# Side-chain substitutions in a minibinder against a bacterial PfkB-domain protein

## The target surface

The surface covered by the binder consisted of a helix rich in alanine and valine, an adjoining strand and proline-containing loop, and the end of a neighbouring helix. It belonged to a bacterial carbohydrate kinase PfkB domain-containing protein. All structures and binding effects described here were computed, and none was measured.

Target sequence: MMLSIGDLVLDITIVTEGRLRADDDNPASITLGGGGQAANFCAWAAKLGEPARLITRVGDDDGGHLLVAELETLGVDVHAIWASQPTGVIAVLVGPNGERTMATQRGATIGLRPDDLREAWFEGVKLIHVPAYSLFEEPLAEAARAAIAFVRRGGGLLAIDLSSAAGIHQYGPARMAHVLKDLAPDLLFATRTEAEALGIRLERLTAIPVVKLGASGCTVLGEFIASPPVDEIDATGAGDALAAAFCSSYLRSANPIEAARYAVAVAAGAVTHVGARPNGIP

Starting binder sequence: HETKEEKNKKKVKKFMKILRKMIKNIKKKKKKKKKDDDDDDDDDDEKIKKMMKEMQSVYQQFFNFLLENGIPMNDPEIMKIFQEIVDVYMS

Computed backbone of the complex, before any changes:
Amino acid sequence: MMLSIGDLVLDITIVTEGRLRADDDNPASITLGGGGQAANFCAWAAKLGEPARLITRVGDDDGGHLLVAELETLGVDVHAIWASQPTGVIAVLVGPNGERTMATQRGATIGLRPDDLREAWFEGVKLIHVPAYSLFEEPLAEAARAAIAFVRRGGGLLAIDLSSAAGIHQYGPARMAHVLKDLAPDLLFATRTEAEALGIRLERLTAIPVVKLGASGCTVLGEFIASPPVDEIDATGAGDALAAAFCSSYLRSANPIEAARYAVAVAAGAVTHVGARPNGIP
Amino acid sequence: HETKEEKNKKKVKKFMKILRKMIKNIKKKKKKKKKDDDDDDDDDDEKIKKMMKEMQSVYQQFFNFLLENGIPMNDPEIMKIFQEIVDVYMS
Repeated sequence: MMLSIGDLVLDITIVTEGRLRADDDNPASITLGGGGQAANFCAWAAKLGEPARLITRVGDDDGGHLLVAELETLGVDVHAIWASQPTGVIAVLVGPNGERTMATQRGATIGLRPDDLREAWFEGVKLIHVPAYSLFEEPLAEAARAAIAFVRRGGGLLAIDLSSAAGIHQYGPARMAHVLKDLAPDLLFATRTEAEALGIRLERLTAIPVVKLGASGCTVLGEFIASPPVDEIDATGAGDALAAAFCSSYLRSANPIEAARYAVAVAAGAVTHVGARPNGIP
Repeated sequence: HETKEEKNKKKVKKFMKILRKMIKNIKKKKKKKKKDDDDDDDDDDEKIKKMMKEMQSVYQQFFNFLLENGIPMNDPEIMKIFQEIVDVYMS
């Protein structure tokens, strides 16, 4: 059983036919999908045959119910706290040059508290995955730390993903490094830009640093693991597929090189599909 | 009468057989080019590019088939093929 705690949000992608005209009707193609790094990790883990559990907080609204039902259809064990605040939404406006302008409503997830957690949810959990998004703001950050403590008490592993270079800069790189030292993750996933934003070598923070290199593959313990070239349709969620595959393989073998080879293969397959999630999510 | 699992196993074997042959042919073509020390490299490079692009189409179809049917990608024989593909691009 792998567990993640954090965002389950609605992704809205808006592609206009031309430049957006202010104060006017703009014909567009609009696509709805499930998002959130914690949710994406669990969806990929379940697709790969690993039992997966998500702890999240969503609005008691049509969006929240749809998102939870879709994850449950994939076989994810969802523990959702139902809130009066709306389900989080990320709207992405794609311009004619491929520019991505995002509007983000933080929504219900941020309000998850330690008191919402049930100790029984952590029984049999071998690994907790925590996005840095779940560590940036309270009360969610305190809930994430409490969840980590429950899993660690049972002897489970901690994997952290740095999530966002911009998020690290806003939070404070030195402050983030301090949090990571205190948490002492067994696995740490980062892109090159996120590692640079942090400003400290990842080897000082974790036994197993995994640097995600996009289409090139990854490095683990200083070794480069190449990805086979693919015709990339959508890179969204490729890092989450990589993390889920890595963690699944590592739990079985305790071999980080083997885990990295599996992870880059899964991620290469993921980018040949539209959306952040495995096929089978509308 | 074949089960879905038996049909999937047959298709996995077909993909792997095709990919092994493609890998072998690309490696052979690369070795011949290197040995001949031929300054007419543009024609040979273009043939190798076409062979590699064809292989890419096949292994992308294989990735999709494995994922769509919930077939474990961590199978040692499947992972060996993916590593051999990577080795072709890194050589």

The 91-residue binder engaged the target through its second and third helices and nearby loops. Its Gln56, Tyr59 and Gln60 lay along the target loop around Pro229, while its Met79 rested against target Arg261, Tyr262 and Ala265. Each trial made substitutions in the incumbent, the best binder so far, and was compared with it.

## The proline loop and neighbouring helices

Trial 1 combined Gln56Lys and Gln83Ala for a predicted gain, and both were carried forward. On helix 2, lysine turned a hydrogen bond with target Asp231 into a salt bridge. On helix 3, alanine rested against target Arg261, which glutamine had only grazed. The binder also shifted, moving its Tyr59 hydrogen bond from the backbone of target Pro229 to that of Ala265. Charge pairing and the new seating may both have contributed.

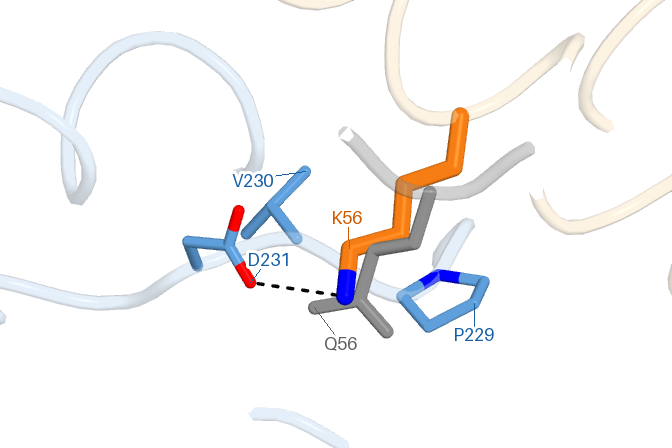
Gln56Lys beside target Pro229, Val230 and Asp231, with the old side chain gray, the new one orange and target residues blue. In every panel, a dashed line is a polar contact in that particular model; some don't hold up in repeat predictions, and the text doesn't count them.

In trial 2, Gln60Ala with Asn74Arg came out far behind in the prediction. Arginine, in the loop between helices 2 and 3, formed a salt bridge with target Glu50 but approached the like charge of target Arg252. Alanine gave up glutamine's packing and its hydrogen bonds to target Asp231. Either cost could have outweighed the new ion pair.

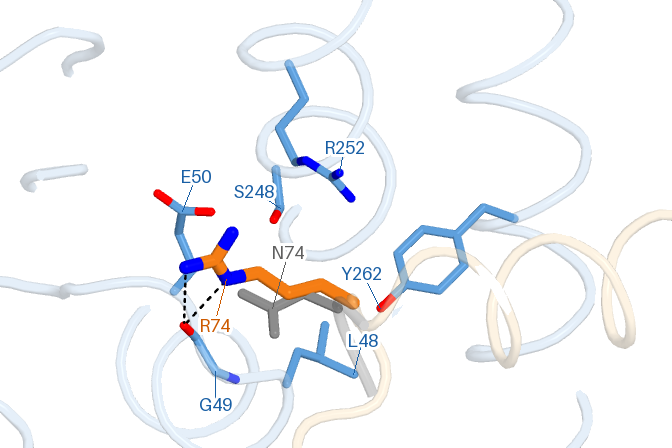
Asn74Arg near target Leu48, Gly49, Glu50 and Arg252.

Phe63Tyr and Pro72Val, in trial 3, were predicted to destabilize the complex greatly. Phenylalanine had nestled among target Trp44, Val266, Gly269, Ala270 and His273. Tyrosine hydrogen-bonded to the Ala270 backbone but retained packing only against Gly269, suggesting that a hydroxyl suited this largely nonpolar site poorly. The loop valine made firmer contact with target Leu48 and Gly49.

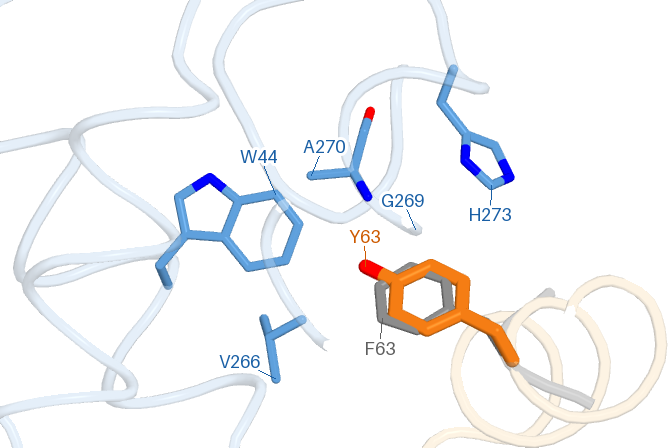
Phe63Tyr among target Trp44, Val266, Gly269, Ala270 and His273.

Trial 4 introduced Leu67Val, Asn74Glu and Asp87Phe, with a large predicted loss. The variant could not be placed reliably, so only the former contacts offered clues. Leucine had reached target Lys47, His273 and Pro278, asparagine had bonded to the target Gly49 backbone, and aspartate had formed a salt bridge with target Arg261 that phenylalanine could not supply.

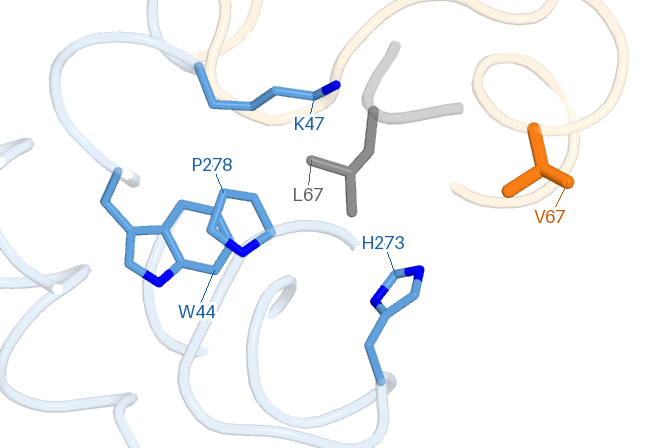
Leu67Val, overlaid on the earlier pose, near target Trp44, Lys47, His273 and Pro278.

With Lys56Asp and Asp87Ser, trial 5 fell far behind in the prediction, and its binding geometry was uncertain. The substitutions put a negative charge where lysine had paired with target Asp231 and removed the acidic partner of target Arg261. Lost charge complementarity was a plausible cause.

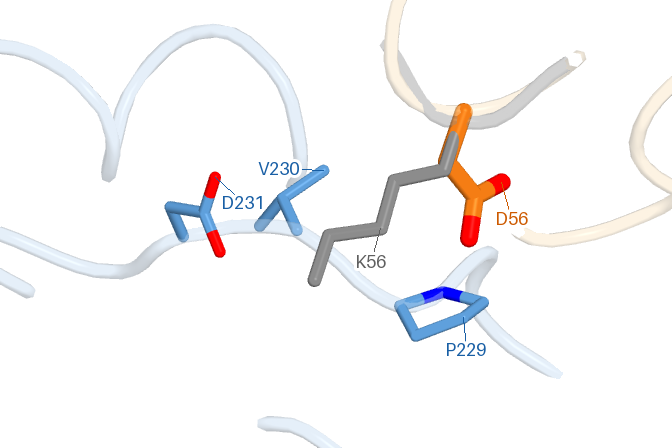
Lys56Asp, overlaid on the earlier pose, beside target Pro229, Val230 and Asp231.

## Outlying positions and the central target helix

Lys11Val, Asp37Gly and Gln61Glu left the prediction essentially unchanged in trial 6, and the incumbent was retained. These positions, in helix 1, a loop and helix 2 respectively, had no persistent contact with the target before or after, which probably explained their tolerance.

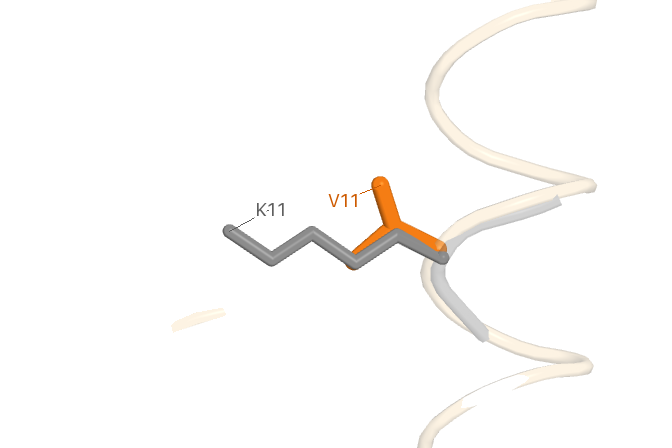
Lys11Val, with no target residue near enough to be drawn.

Trial 7 paired Phe82Trp with Asp87Asn and gave a large predicted loss. Phenylalanine on helix 3 had fitted against target Tyr262, Ala265 and Val266, whereas tryptophan met Pro228, Ala265 and Ala268 in a shifted pose. Neutral asparagine lost the salt bridge to target Arg261, and binder Tyr59 returned to its starting hydrogen bond. The larger ring, the missing charge or both may have unseated the binder.

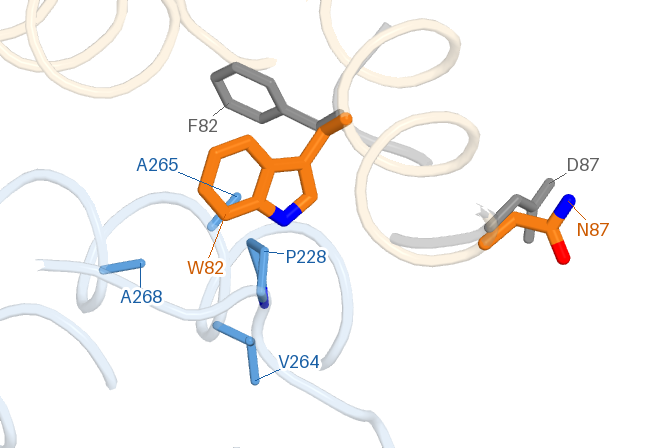
Phe82Trp and Asp87Asn, with the old binder overlaid on the new pose, near target Pro228, Val264, Ala265 and Ala268.

In trial 8, Asn64Gly, Gly70Phe and Met73Leu were predicted to destabilize the complex strongly. Phenylalanine reached the target's C-terminal residues and leucine added contact with target Val266. Glycine, however, lost the hydrogen bond to target His273, and binder Phe63 parted from target Trp44 and Ala270. Glycine may also have loosened helix 2, since it generally disfavours helices.

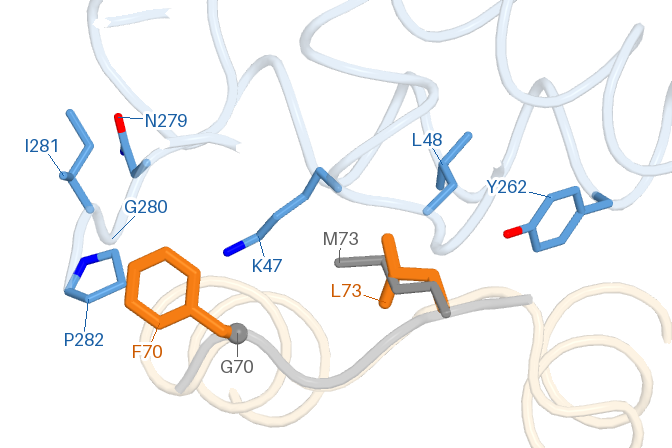
Met73Leu and Gly70Phe near target Lys47, Leu48, Tyr262 and Asn279 through Pro282.

Trial 9 brought together Lys56Arg, Leu67Met and Met90Gln, came out ahead in the prediction and supplied the new incumbent. Arginine exchanged the salt bridge with target Asp231 for hydrogen bonds to the backbones of target Pro229 and Ala268, a span suited to its broad guanidinium group. Flexible Met67 lay against target Trp44 and Lys47. Gln90 preserved packing on target Ile225 and Ala226 while bonding to the latter's backbone, and binder Gln60 gained hydrogen bonds to target Gly269 and Thr272. No single substitution could be credited.

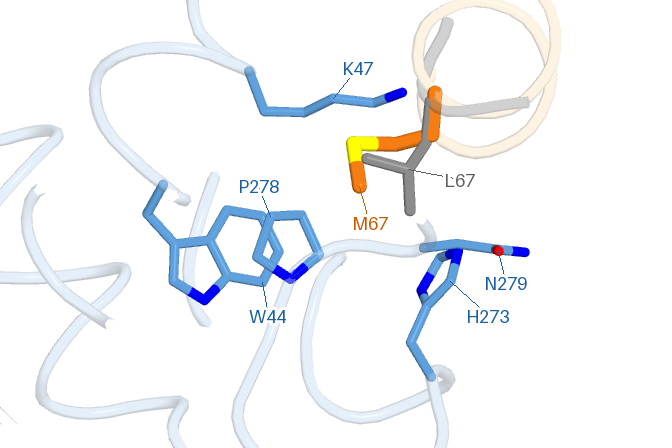
Leu67Met near target Trp44, Lys47, His273 and Pro278.

Tyr59Asn and Phe63Lys produced a large predicted loss in trial 10. No dependable pose emerged. The two aromatic rings had covered target Ala265, Val266, Gly269 and Ala270, whose small, nonpolar surfaces probably offered little to a short amide or a charged amine.

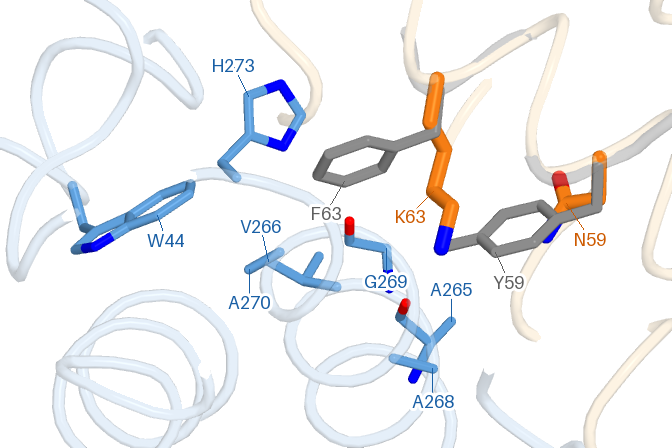
Phe63Lys and Tyr59Asn, overlaid on the earlier pose, along target Ala265, Val266, Gly269 and Ala270.

## The binder's connecting loop and the target strand

Trial 11, comprising Asn74His, Phe82Trp and Asp87Glu, finished far behind in the prediction. The pose shifted, and histidine lay against target Arg252 and Tyr262 without asparagine's bonds to target Leu48 and Gly49. Tryptophan retained only target Ala265, and glutamate lost target Arg261 despite conserving the charge. Both trials containing Phe82Trp thus moved the binder, hinting at excess bulk, although both also replaced Asp87.

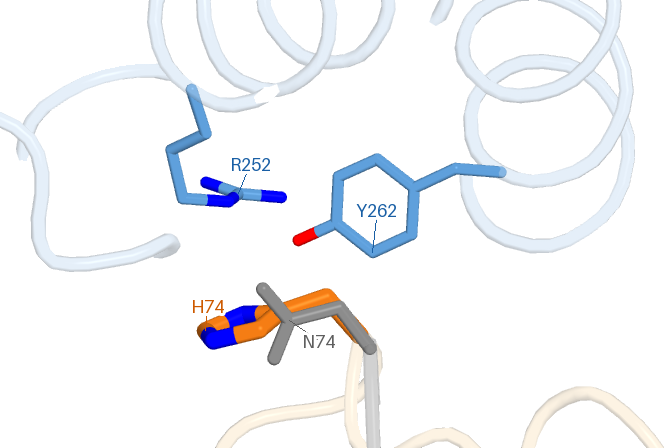
Asn74His, with the old binder overlaid on the new pose, beside target Arg252 and Tyr262.

In trial 12, Tyr89Phe and Gln90Leu were predicted to destabilize the complex substantially. Phenylalanine still covered target Pro228 and Pro229. Leucine extended its packing to target Phe224, but its side chain could not hydrogen-bond to the Ala226 backbone. Polar groups appeared useful at this end of the binder, though the amide and hydroxyl were not tested separately.

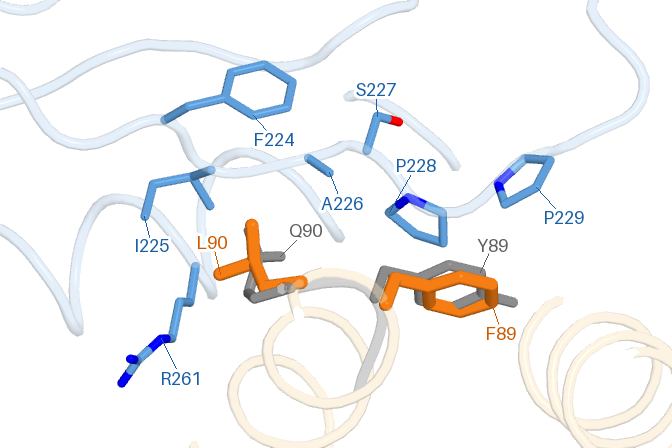
Gln90Leu and Tyr89Phe along target Phe224 through Pro229.

Asn64Asp and Asn74Val, in trial 13, were predicted to stabilize the complex, and both entered the incumbent. Aspartate accepted a hydrogen bond from target His273, which asparagine had merely touched in the preceding incumbent. Valine gave up hydrogen bonds to target Gly49 and Glu50 but kept the main-chain bond to Leu48 and the packing on Leu48, Gly49 and Arg252. A polar side chain therefore seemed dispensable at binder position 74.

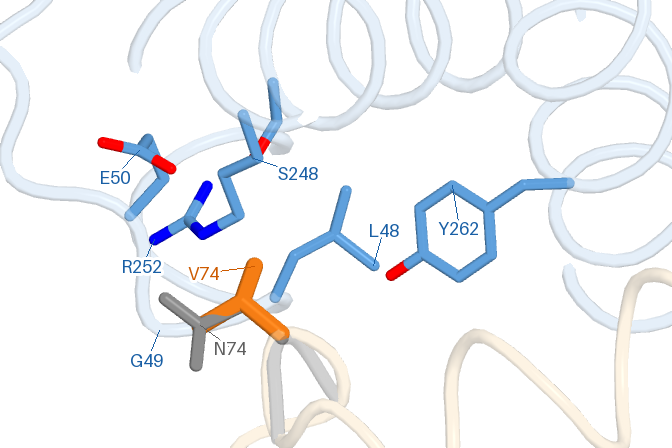
Asn74Val near target Leu48, Gly49, Glu50 and Arg252.

## The contact faces of binder helices 2 and 3

Trial 14 tested Phe63Gln with Val74Gln and showed a large predicted loss. The variant had no well-defined placement. Polar amides had replaced hydrophobic groups against the central target helix and beside target Leu48, and the cost of removing water from them may have discouraged burial.

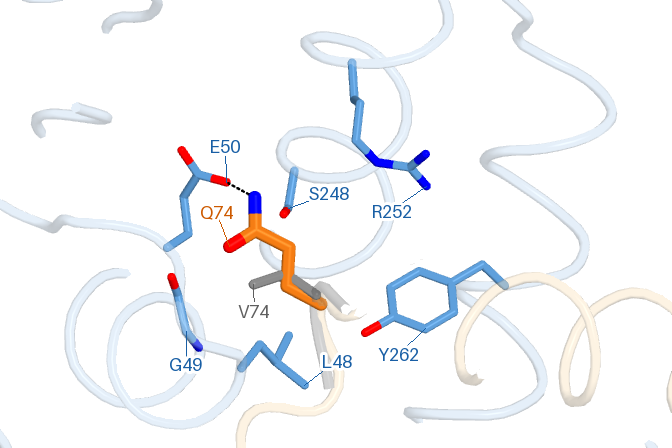
Val74Gln near target Leu48, Gly49, Glu50 and Arg252.

Tyr59Ile and Phe63Gln put trial 15 far behind in the prediction. Isoleucine made no lasting contact where tyrosine had both touched and hydrogen-bonded to target Ala265. Glutamine bonded to the target Val266 backbone but preserved packing only with Gly269. As in trial 3, a new hydrogen bond at binder position 63 seemed a poor exchange for broad aromatic contact.

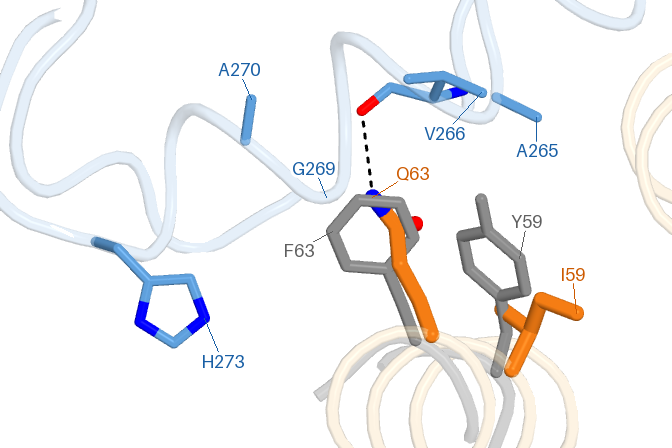
Phe63Gln and Tyr59Ile against target Ala265, Val266, Gly269, Ala270 and His273.

For Met67Ser with Tyr89Phe, trial 16 returned a predicted loss. Serine hydrogen-bonded to target Lys47 but lacked methionine's packing against target Trp44, Lys47 and His273, probably because it was too short. Phenylalanine again kept the proline contacts, so any cost of removing the hydroxyl went unexplained.

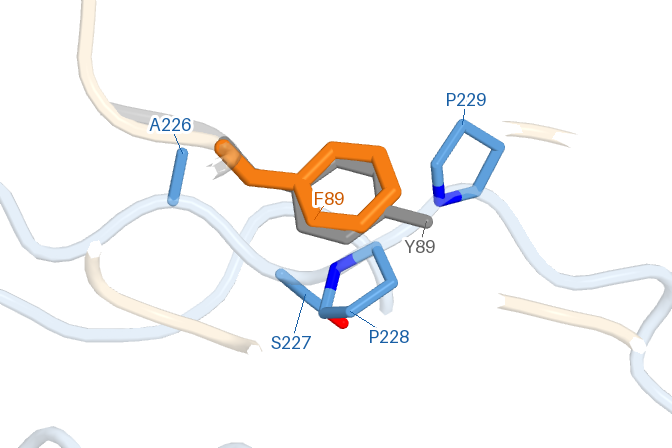
Tyr89Phe beside target Ala226, Ser227, Pro228 and Pro229.

Trial 17 combined Asp64Thr and Met79Trp, which were predicted to destabilize the complex greatly. Threonine only brushed target Thr272 and His273, losing the hydrogen bond to the latter. Tryptophan kept methionine's target neighbours, Ser249, Arg252 and Tyr262. Binder Arg56 and Gln60 lost their bonds to the target Ala268 and Gly269 backbones, suggesting that one or both substitutions disturbed the seating of helix 2.

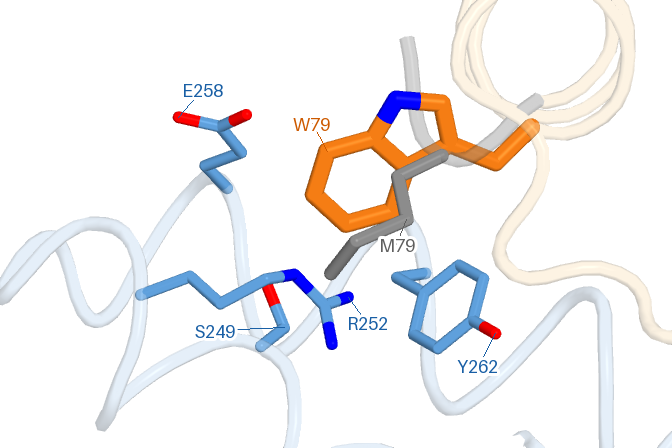
Met79Trp near target Ser249, Arg252, Glu258 and Tyr262.

## The interface as a whole

The best design was that of trial 13, which came out far ahead of the start in the prediction and had a confidently modelled interface. It carried Gln56Arg, Asn64Asp, Leu67Met, Asn74Val, Gln83Ala and Met90Gln.

Final binder sequence: HETKEEKNKKKVKKFMKILRKMIKNIKKKKKKKKKDDDDDDDDDDEKIKKMMKEMRSVYQQFFDFLMENGIPMVDPEIMKIFAEIVDVYQS

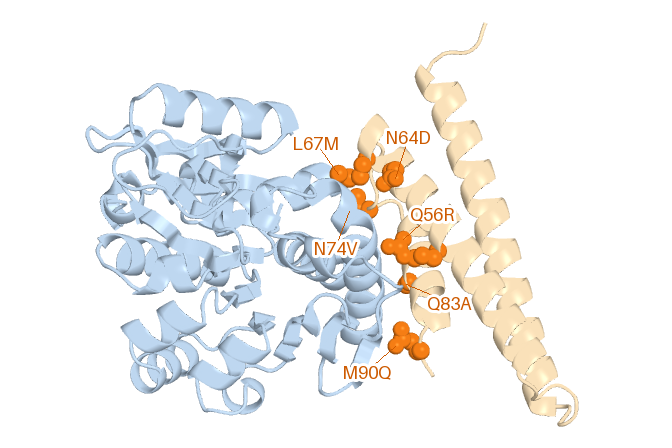
The final complex, with the target pale blue, the binder pale orange and side chains that differ from the start as orange spheres.

The predictions favoured a binder that covered the central target helix with aromatic Tyr59, Phe63 and Phe82. Around these, binder Met67, Met79 and Val86 supplied nonpolar packing, Tyr89 covered the target prolines, and the backbone of Met73 and Val74 bonded to target Leu48. The preferred polar side chains each had a target partner: Arg56 with the Pro229 and Ala268 backbones, Gln60 with Gly269 and Thr272, Asp64 with His273, Asp87 with Arg261, and Gln90 with the Ala226 backbone.

Because substitutions always came in groups, preferences at individual positions remained inferences. Within that limit, the predictions disfavoured polar groups at binder position 63, loss of the ring at 59, an acid at 56, short side chains at 60 and 67, tryptophan at 79 or 82, replacement of Asp87, and removal of the polar groups at 89 and 90.